How does a binder grip a helical surface where nonpolar side chains lie among arginines, a glutamate and exposed backbone? It has to cover the greasy patches without stranding polar groups away from water. That is the problem posed by this site on an XRE family transcriptional regulator from Conexibacter.

Target sequence: MEHGVITITTADRLAFGRAVRELRGRRGMSLSELGRATLVHEGYLGAVERAEVEPTLRTMVRVAGGLGVPLSVLVERYETRRRAADGGGRDGGA

Starting nanobody: EVQLVESGGGLVQTGGSLRLSCTASGSIVSKMTMGWYRQVPGTQYELVAGITRVNLTMYEDSVKGRFTISRDNAKNTLYLQMNSLKPEDTGMYYCAGWSLSSKKFSWGQGTQVTVSS

Here is the predicted structure of the unmutated complex.
């Protein structure tokens, strides 16, 4: 269903990327700084935030560690944004 | 302020071993994401080996199986064990670290590693 239906993969990438950007922003970190904190190339982190790549569990663990939060916190932000993308009872997104 | 001091570099023959040390002050190594970087001609620096504050390790492909990164929290020191050294491993090696509390990336002064044929 590529013709106009958002695949679960696309919606998941968007929600995860925005969750990473949100948490990075809360910490006042640039992509370069997050790259140093995670040992992940900043270009790849940028691609994750822009939903250009599908994150692996390894990526999720490294990002959470670099942000200094439990993985559960990163996953919770992803889930909240993912639900908002579905329109299931959210009042305004974000 | 975080300060990092490297040691352990030197001249070694192909096939030899070295252990680099990096002692930290002003922060605790176990709370930092740290790594060993080397300067490659035509580029700034490449991460050779790294360890995150959650103890996940990473290695450049060319050193996997030969180099081991580790920390000794009691000595507040980061190590790089370098085995089976090749002339291509020659370079200036820098200890560097990121502290979440300071939001600063700190570099040491570097230690020279030279691998002869």
């Amino acid at each position: 269903m590529e013709h106009g239906v958002i695949t679960i993969t696309t919606a998941d990438r968007l929600a995860f990327g925005r969750a990473v950007r949100e948490l990075r922003g809360r910490r006042g970190m640039s992509l370069s700084e997050l790259g140093r904190a995670t040992l992940v190339h900043e270009g790849y982190l940028g691609a994750v935030e822009r939903a250009e790549v599908e994150p692996t569990l390894r990526t999720m663990v490294r990002v959470a560690g670099g942000l200094g939060v439990p993985l559960s916190v990163l996953v919770e932000r992803y889930e909240t944004r993912r639900r908002a993308a579905d329109g299931g009872g959210r009042d305004g997104g974000a | 302020e975080v300060q990092l001091v490297e040691s352990g570099g030197g001249l070694v023959q192909t096939g030899g071993s070295l252990r680099l040390s990096c002692t930290a002050s002003g922060s605790i190594v176990s709370k930092m994401t740290m790594g060993w970087y080397r300067q490659v001609p035509g580029t700034q620096y490449e991460l050779v080996a790294g360890i995150t504050r959650v103890n996940l390790t990473m290695y450049e492909d060319s050193v996997k199986g030969r180099f081991t990164i580790s920390r000794d929290n009691a000595k507040n020191t980061l190590y790089l064990q370098m085995n089976s050294l090749k002339p291509e491993d020659t370079g200036m090696y820098y200890c560097a670290g990121w502290s979440l509390s300071s939001k600063k990336f700190s570099w040491g002064q570097g230690t020279q590693v030279t691998v002869s044929s």

All structures and outcomes here are computed predictions, untested by experiment. Residues are numbered sequentially along each chain, without an antibody numbering scheme. Substitutions are always in the binder, and each candidate is built from and compared with the working design, the best so far.

## Candidate 1

M34I and G50M alter residues that graze target L39, while L100M replaces a CDR3 leucine resting on target M29. Predicted binding is weaker, and the starting nanobody stays. No reliable pose emerges, so the cause is unclear, though methionine may need room that glycine did not.

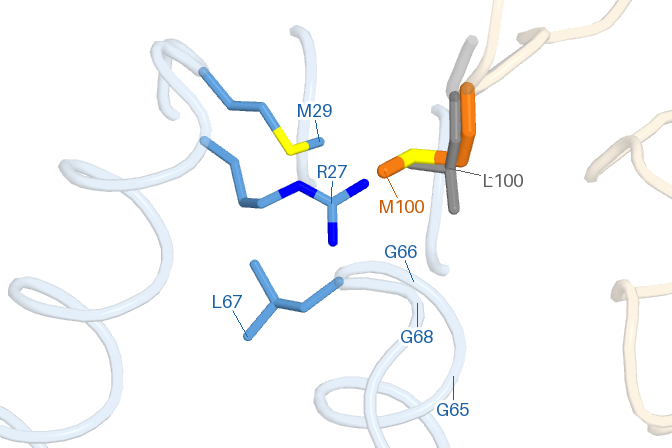
L100M is laid onto the earlier pose near target R27, M29 and G66, with the old side chain gray, the new one orange and target residues blue. In every panel, a dashed line is a polar contact in that particular model; only those that persist from model to model count as bonds in the text.

## Candidate 2

I28P changes a CDR1 residue with no lasting contact, V54N a CDR2 valine against target G65, and W98F a CDR3 tryptophan lying across target E33, R36 and A37. Computed binding goes up, and all three enter the working design.

N54 hydrogen-bonds to the backbone of target V61. F98 keeps the tryptophan's partners and, along with binder K103, now reaches target M29. Either the added bond or a better-fitting ring could contribute.

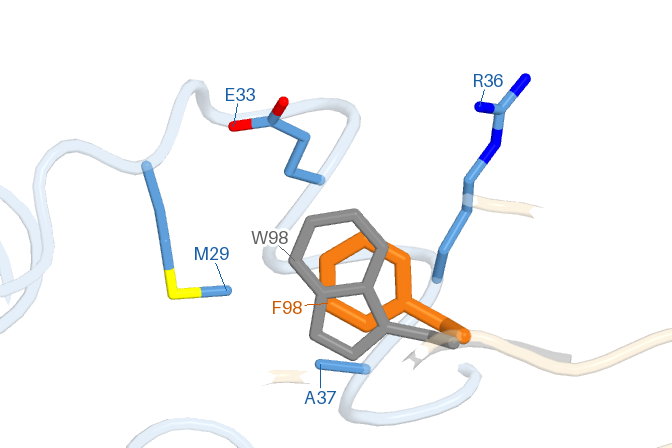
W98F is shown with target M29, E33, R36 and A37.

## Candidate 3

M58V shortens a CDR2 side chain touching target L39 and R62, and S101G removes a CDR3 side chain with no regular partner. The pair is computed to be favorable and is carried forward. V58 touches only target L39 and G101 makes no lasting contact, so the contacts do not explain the gain.

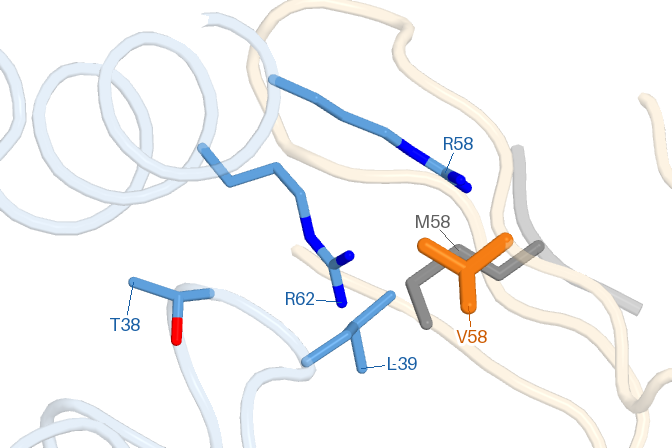
M58V appears beside target L39 and R62.

## Candidate 4

K31L lies outside the interface. L56T replaces a CDR2 leucine against target V61 and R62, and K103L a CDR3 lysine that touches target M29 and hydrogen-bonds to the target backbone at R27 and G28. Predicted binding is much weaker, and the set is dropped.

T56 retains only target R62, while L103 keeps target M29 without the hydrogen bonds. These losses arrive together with the change at 31, so no single substitution can be blamed.

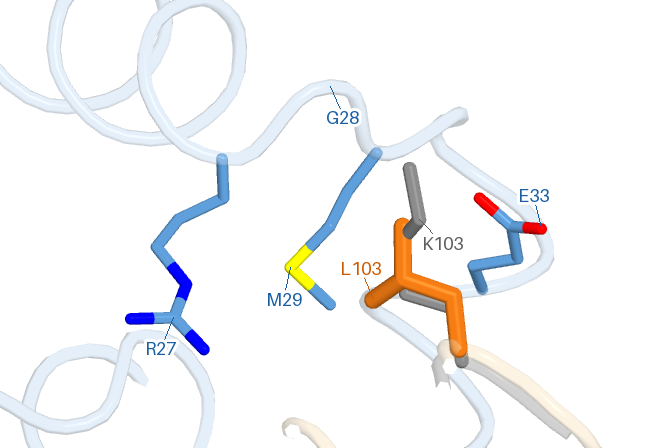
K103L is drawn with target R27, G28, M29 and E33.

## Candidate 5

T57G alters a residue whose backbone bonds to target R58. F98Y adds a hydroxyl to the ring spanning target M29, E33, R36 and A37, and F105P replaces a CDR3 ring on target R36. Computed binding goes down, leaving the working design unchanged.

G57 and P105 keep their partners, but Y98 loses target E33 and R36, and binder T52 leaves target L39. Thinner packing is a plausible cause.

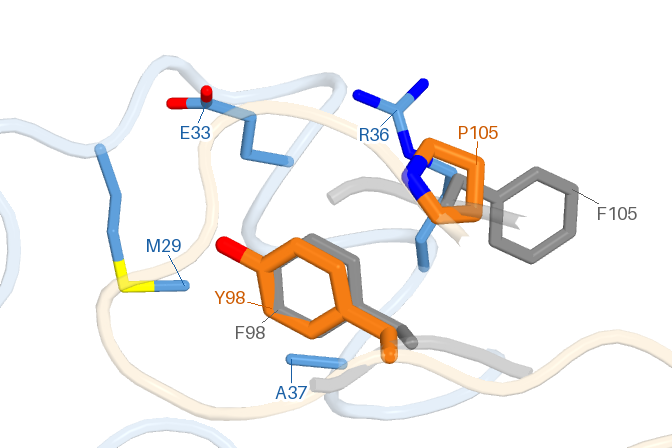
F98Y and F105P are shown with target M29, E33, R36 and A37.

## Candidate 6

T33S trims a CDR1 threonine that bonds to the backbone of target A37 and nestles against A37 and L39. I51L alters a marginal contact with target L39, and R53L replaces an arginine bonded to the backbone of target G65. The combination is computed to be unfavorable and is set aside.

S33 adds a bond to the backbone of target R36 but loses L39, and L53 only skims target G65. The new bond may not repay those losses.

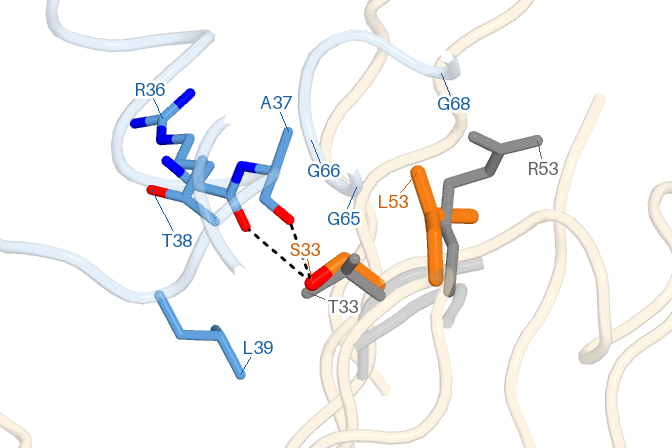
T33S and R53L appear with target R36, A37, L39 and G65.

## Candidate 7

N54Y and K103Y put rings in place of side chains bonded to the target backbone, the first at V61 and the second at R27 and G28. F105W enlarges the ring on target R36. This candidate is predicted to bind far more weakly and is discarded. It cannot be placed with confidence, so crowding is only a guess.

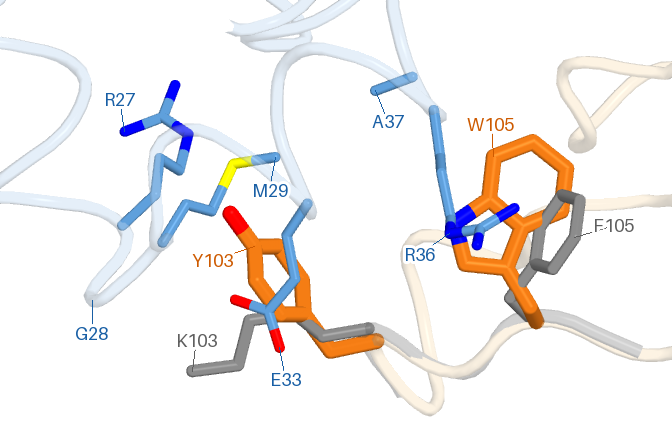
K103Y and F105W are overlaid on the earlier pose near target R27, G28, M29 and R36.

## Candidate 8

N54Y again replaces the asparagine bonded to target V61, now with L56R at the leucine covering target V61 and R62. Computed binding goes down sharply, and neither is kept. The pose is uncertain, although a new positive charge near target R58 and R62 could be repelled.

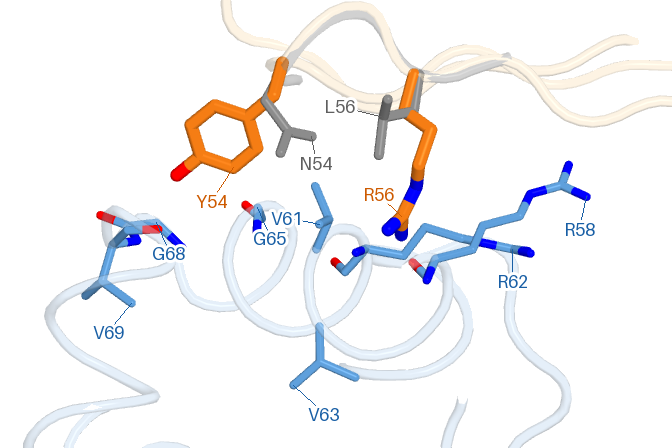
L56R and N54Y are laid onto the earlier pose beside target R58, V61, R62 and G65.

## Candidate 9

L56S puts a small polar group where leucine meets target V61 and R62, and V58L lengthens the valine on target L39. Predicted binding is far weaker, so the working design stands.

S56 and the backbone of binder T57 now bond to target R62, which L58 also touches. However, the packing against target V61 disappears, as do the bonds from binder R53 to target G65 and binder T57 to target R58. This rearrangement of CDR2 contacts seems to cost more than it returns.

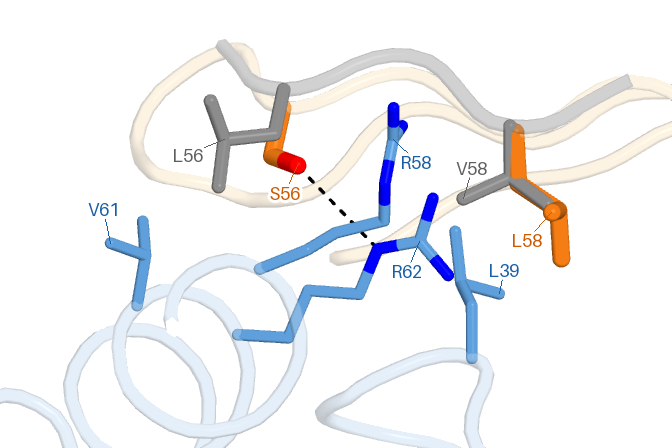
V58L and L56S are drawn with target L39, R58, V61 and R62.

## Candidate 10

V58Q makes the neighbor of target L39 polar, F98I removes the ring over target M29, E33, R36 and A37, and F105W expands the one on R36. The set is computed to be strongly unfavorable and is not adopted. Without a dependable pose, contacts cannot tell us why.

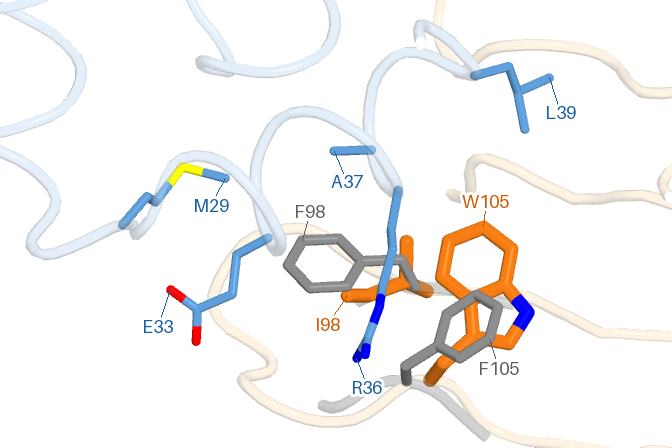
F98I and F105W appear with target M29, E33, R36 and A37.

## Candidate 11

L56I reshapes the leucine on target V61 and R62, while V58K and L100D place charges where nonpolar side chains meet target L39 and M29, respectively. Computed binding goes down steeply, and all three are dropped. No convincing complex is modelled, but pulling charges out of water to face greasy residues would be expected to carry a cost.

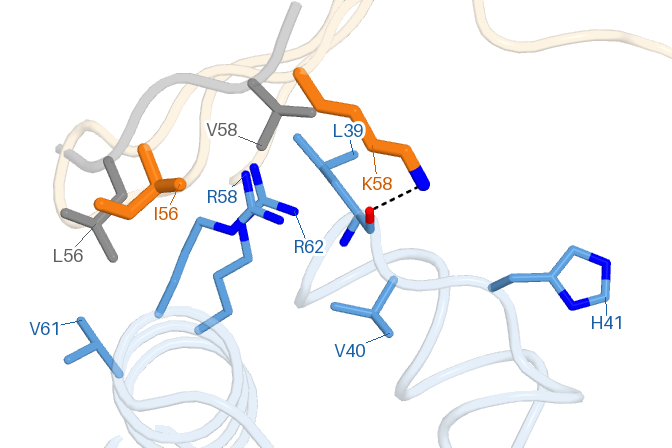
L56I and V58K are shown near target L39, R58, V61 and R62.

## Candidate 12

R53Q shortens the side chain bonded to the backbone of target G65, and V58Y enlarges the one on target L39. The candidate is predicted to bind more weakly and goes no further.

Q53 merely brushes target G65 and G68, as Y58 does target L39 and R62. A looser CDR2 fit may outweigh a new contact between binder L100 and target G66.

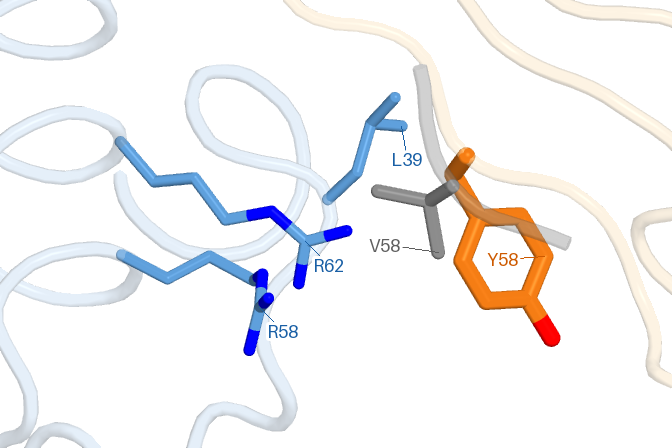
V58Y is drawn beside target L39, R58 and R62.

## Candidate 13

K103L again replaces the lysine that touches target M29 and bonds to target R27 and G28. It comes with F105S, at the ring lying on target R36. Predicted binding is stronger, and this becomes the working design.

L103 settles against target M29 and E33, and S105 hydrogen-bonds to target R36. Leucine beside methionine and a hydroxyl beside arginine are both sensible matches, though their shares are unknown. Since K103L also appears in candidate 4, a losing set evidently does not rule out each member.

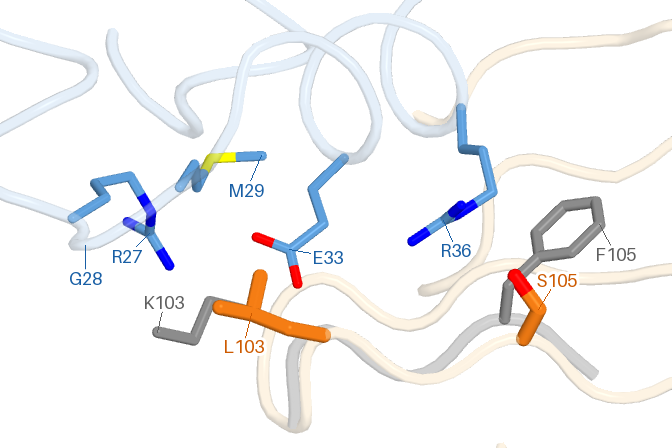
K103L and F105S appear with target R27, G28, M29, E33 and R36.

## Candidate 14

T33W greatly enlarges the threonine at target A37 and L39. R53Q replaces the arginine bonded to target G65, and L56M the leucine on target V61 and R62. Together they are computed to be highly unfavorable, and none is retained. The binder's placement is unresolved; tryptophan may be too large for the space threonine occupies.

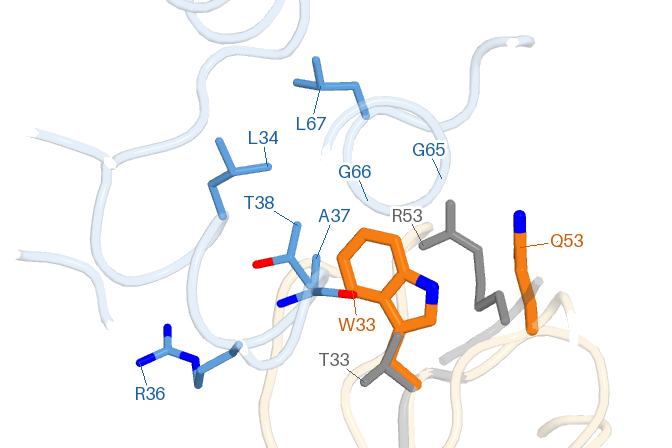
T33W and R53Q are superimposed on the earlier pose near target A37, T38 and G65.

## Candidate 15

L103S swaps the leucine on target M29 and E33 for serine, and S105F restores a ring where serine bonds to target R36. Computed binding goes down a long way, so L103 and S105 stay.

F105 rests on target R36 without the hydrogen bond, while S103 loses target M29 and scarcely reaches E33. Serine is probably too short to cover that patch, though either change could matter.

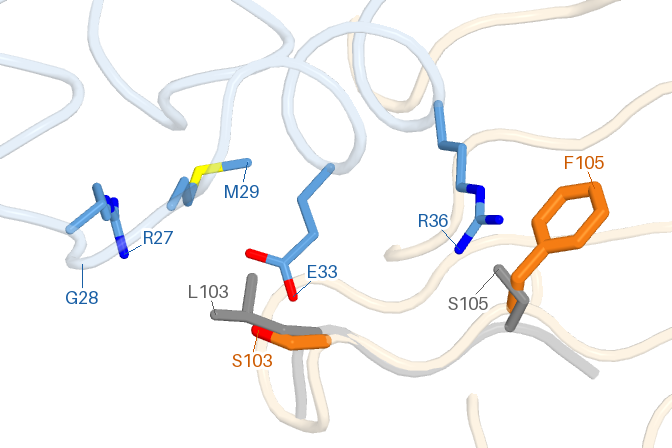
L103S and S105F are shown with target M29, E33 and R36.

## Candidate 16

T33I removes the hydroxyl bonded to target A37, R53K replaces the arginine bonded to target G65, and T57K adds a charge where the binder backbone meets target R58. Predicted binding is much weaker, and the candidate is rejected. With no trustworthy pose, the missing hydroxyl and charge repulsion remain only possibilities.

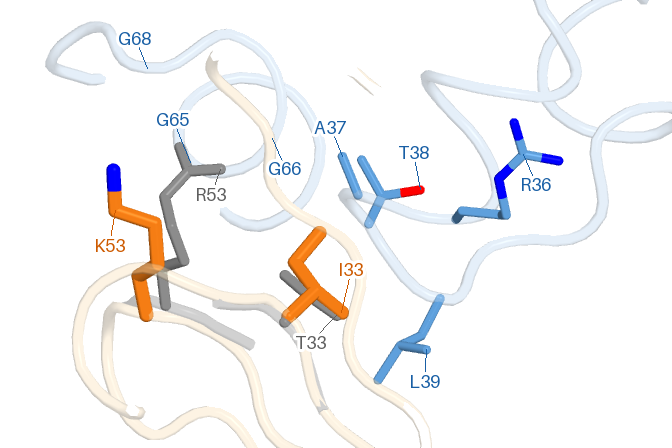
T33I and R53K are laid onto the earlier pose beside target A37, L39 and G65.

## Candidate 17

L100R puts a charge in place of a leucine now lying against target R27 and M29. L103I changes the branching of the residue on target M29 and E33. This pair is predicted to bind far more weakly, and both leucines remain.

The pose shifts: R100 finds no stable partner, I103 meets target R27 and M29, and binder Y37 and W107 reach target R36. Binder T33 loses target A37, and binder L56 loses target V61. Arginine may be poorly tolerated near target R27, with effects that spread across the interface.

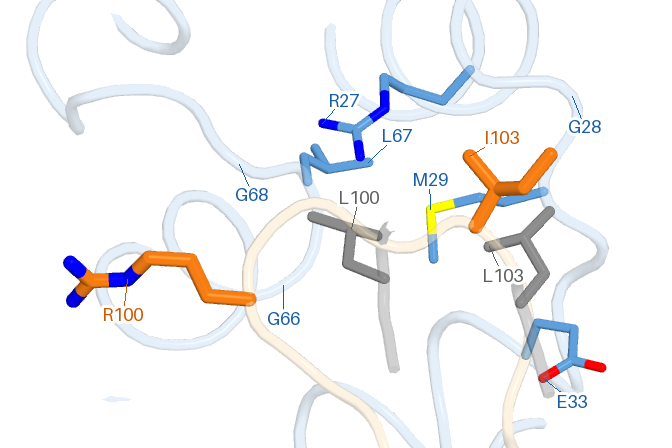
L103I and L100R appear with target R27, M29 and E33.

## Candidate 18

I51Y enlarges a residue just within reach of target L39, and F98I replaces the ring on target E33, R36 and A37. The change is computed to be very unfavorable and is left behind.

Y51 stays peripheral and I98 loses target E33, although binder R53 and N54 gain packing on target G65. As in candidate 10, F98I accompanies a large drop, suggesting that a flat ring fits better, but neither candidate isolates it.

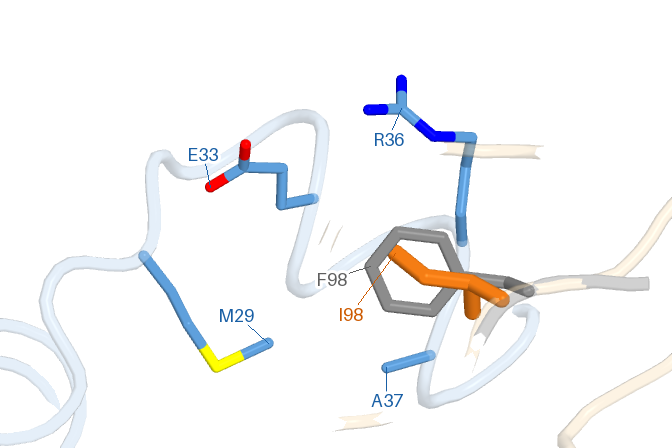
F98I is drawn with target M29, E33, R36 and A37.

## Candidate 19

Three substitutions fall in CDR2: T52L at the threonine touching target L39, R53V at the arginine bonded to target G65, and L56T at the leucine on target V61 and R62. The candidate is predicted to bind more tightly and becomes the working design.

L52 spans target T38, L39, R62 and G65, while V53 and T56 make only glancing contact. Binder N54 gains target G65, binder V58 trades target L39 for R62, and binder L100 leaves target M29. The broad reach of L52 may compensate for the losses, which could explain why L56T is tolerated here.

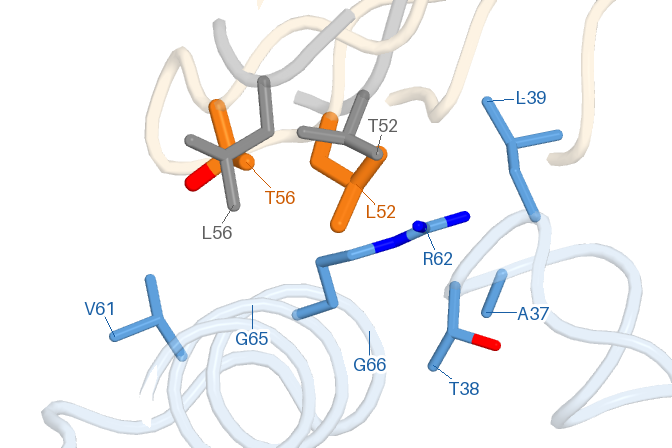
T52L and L56T are shown with target T38, L39, V61, R62 and G65.

## What the target wants

Candidate 19 is the best design overall, with a confidently modelled interface and much stronger predicted binding than the start. It carries I28P, T52L, R53V, V54N, L56T, M58V, W98F, S101G, K103L and F105S.

Final sequence: EVQLVESGGGLVQTGGSLRLSCTASGSPVSKMTMGWYRQVPGTQYELVAGILVNNTTVYEDSVKGRFTISRDNAKNTLYLQMNSLKPEDTGMYYCAGFSLGSLKSSWGQGTQVTVSS

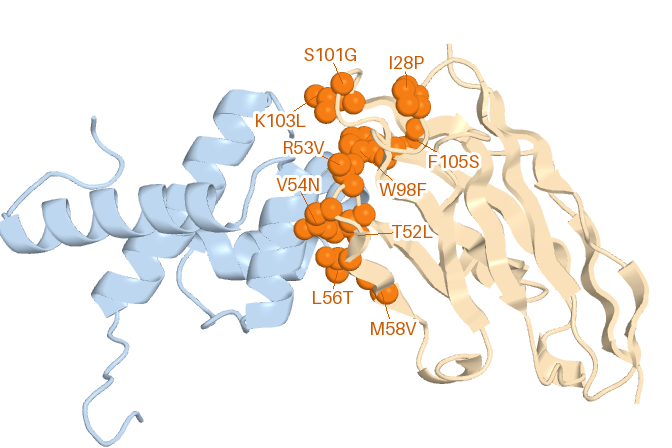
The whole final complex shows the target in pale blue, the binder in pale orange and side chains that differ from the start as orange spheres.

The predictions favor moderately sized nonpolar side chains over the target's greasy patches. Framework L47 and CDR2 L52 cover target L39, with L52 and V58 also against target R62. In CDR3, phenylalanine at 98 suits target E33, R36 and A37, and leucine at 103 covers target M29 and E33. Even charged target residues offer carbon stems to lean on.

Around this packing, the predictions favor short hydrogen-bonding side chains: threonine at 33 for the backbone of target A37, asparagine at 54 for the backbone of target V61, and serine at 105 for target R36. The bonds made by binder R53 and K103 can be given up in designs that gain packing nearby.

They disfavor combinations that add charges at binder positions 56, 57, 58 or 100, put bulky rings at 33, 54 or 58, place tryptophan at 105, or exchange F98 for isoleucine or tyrosine. Because every candidate changes several residues, these preferences are inferences from combinations, and each substitution needs to be judged alongside its neighbors.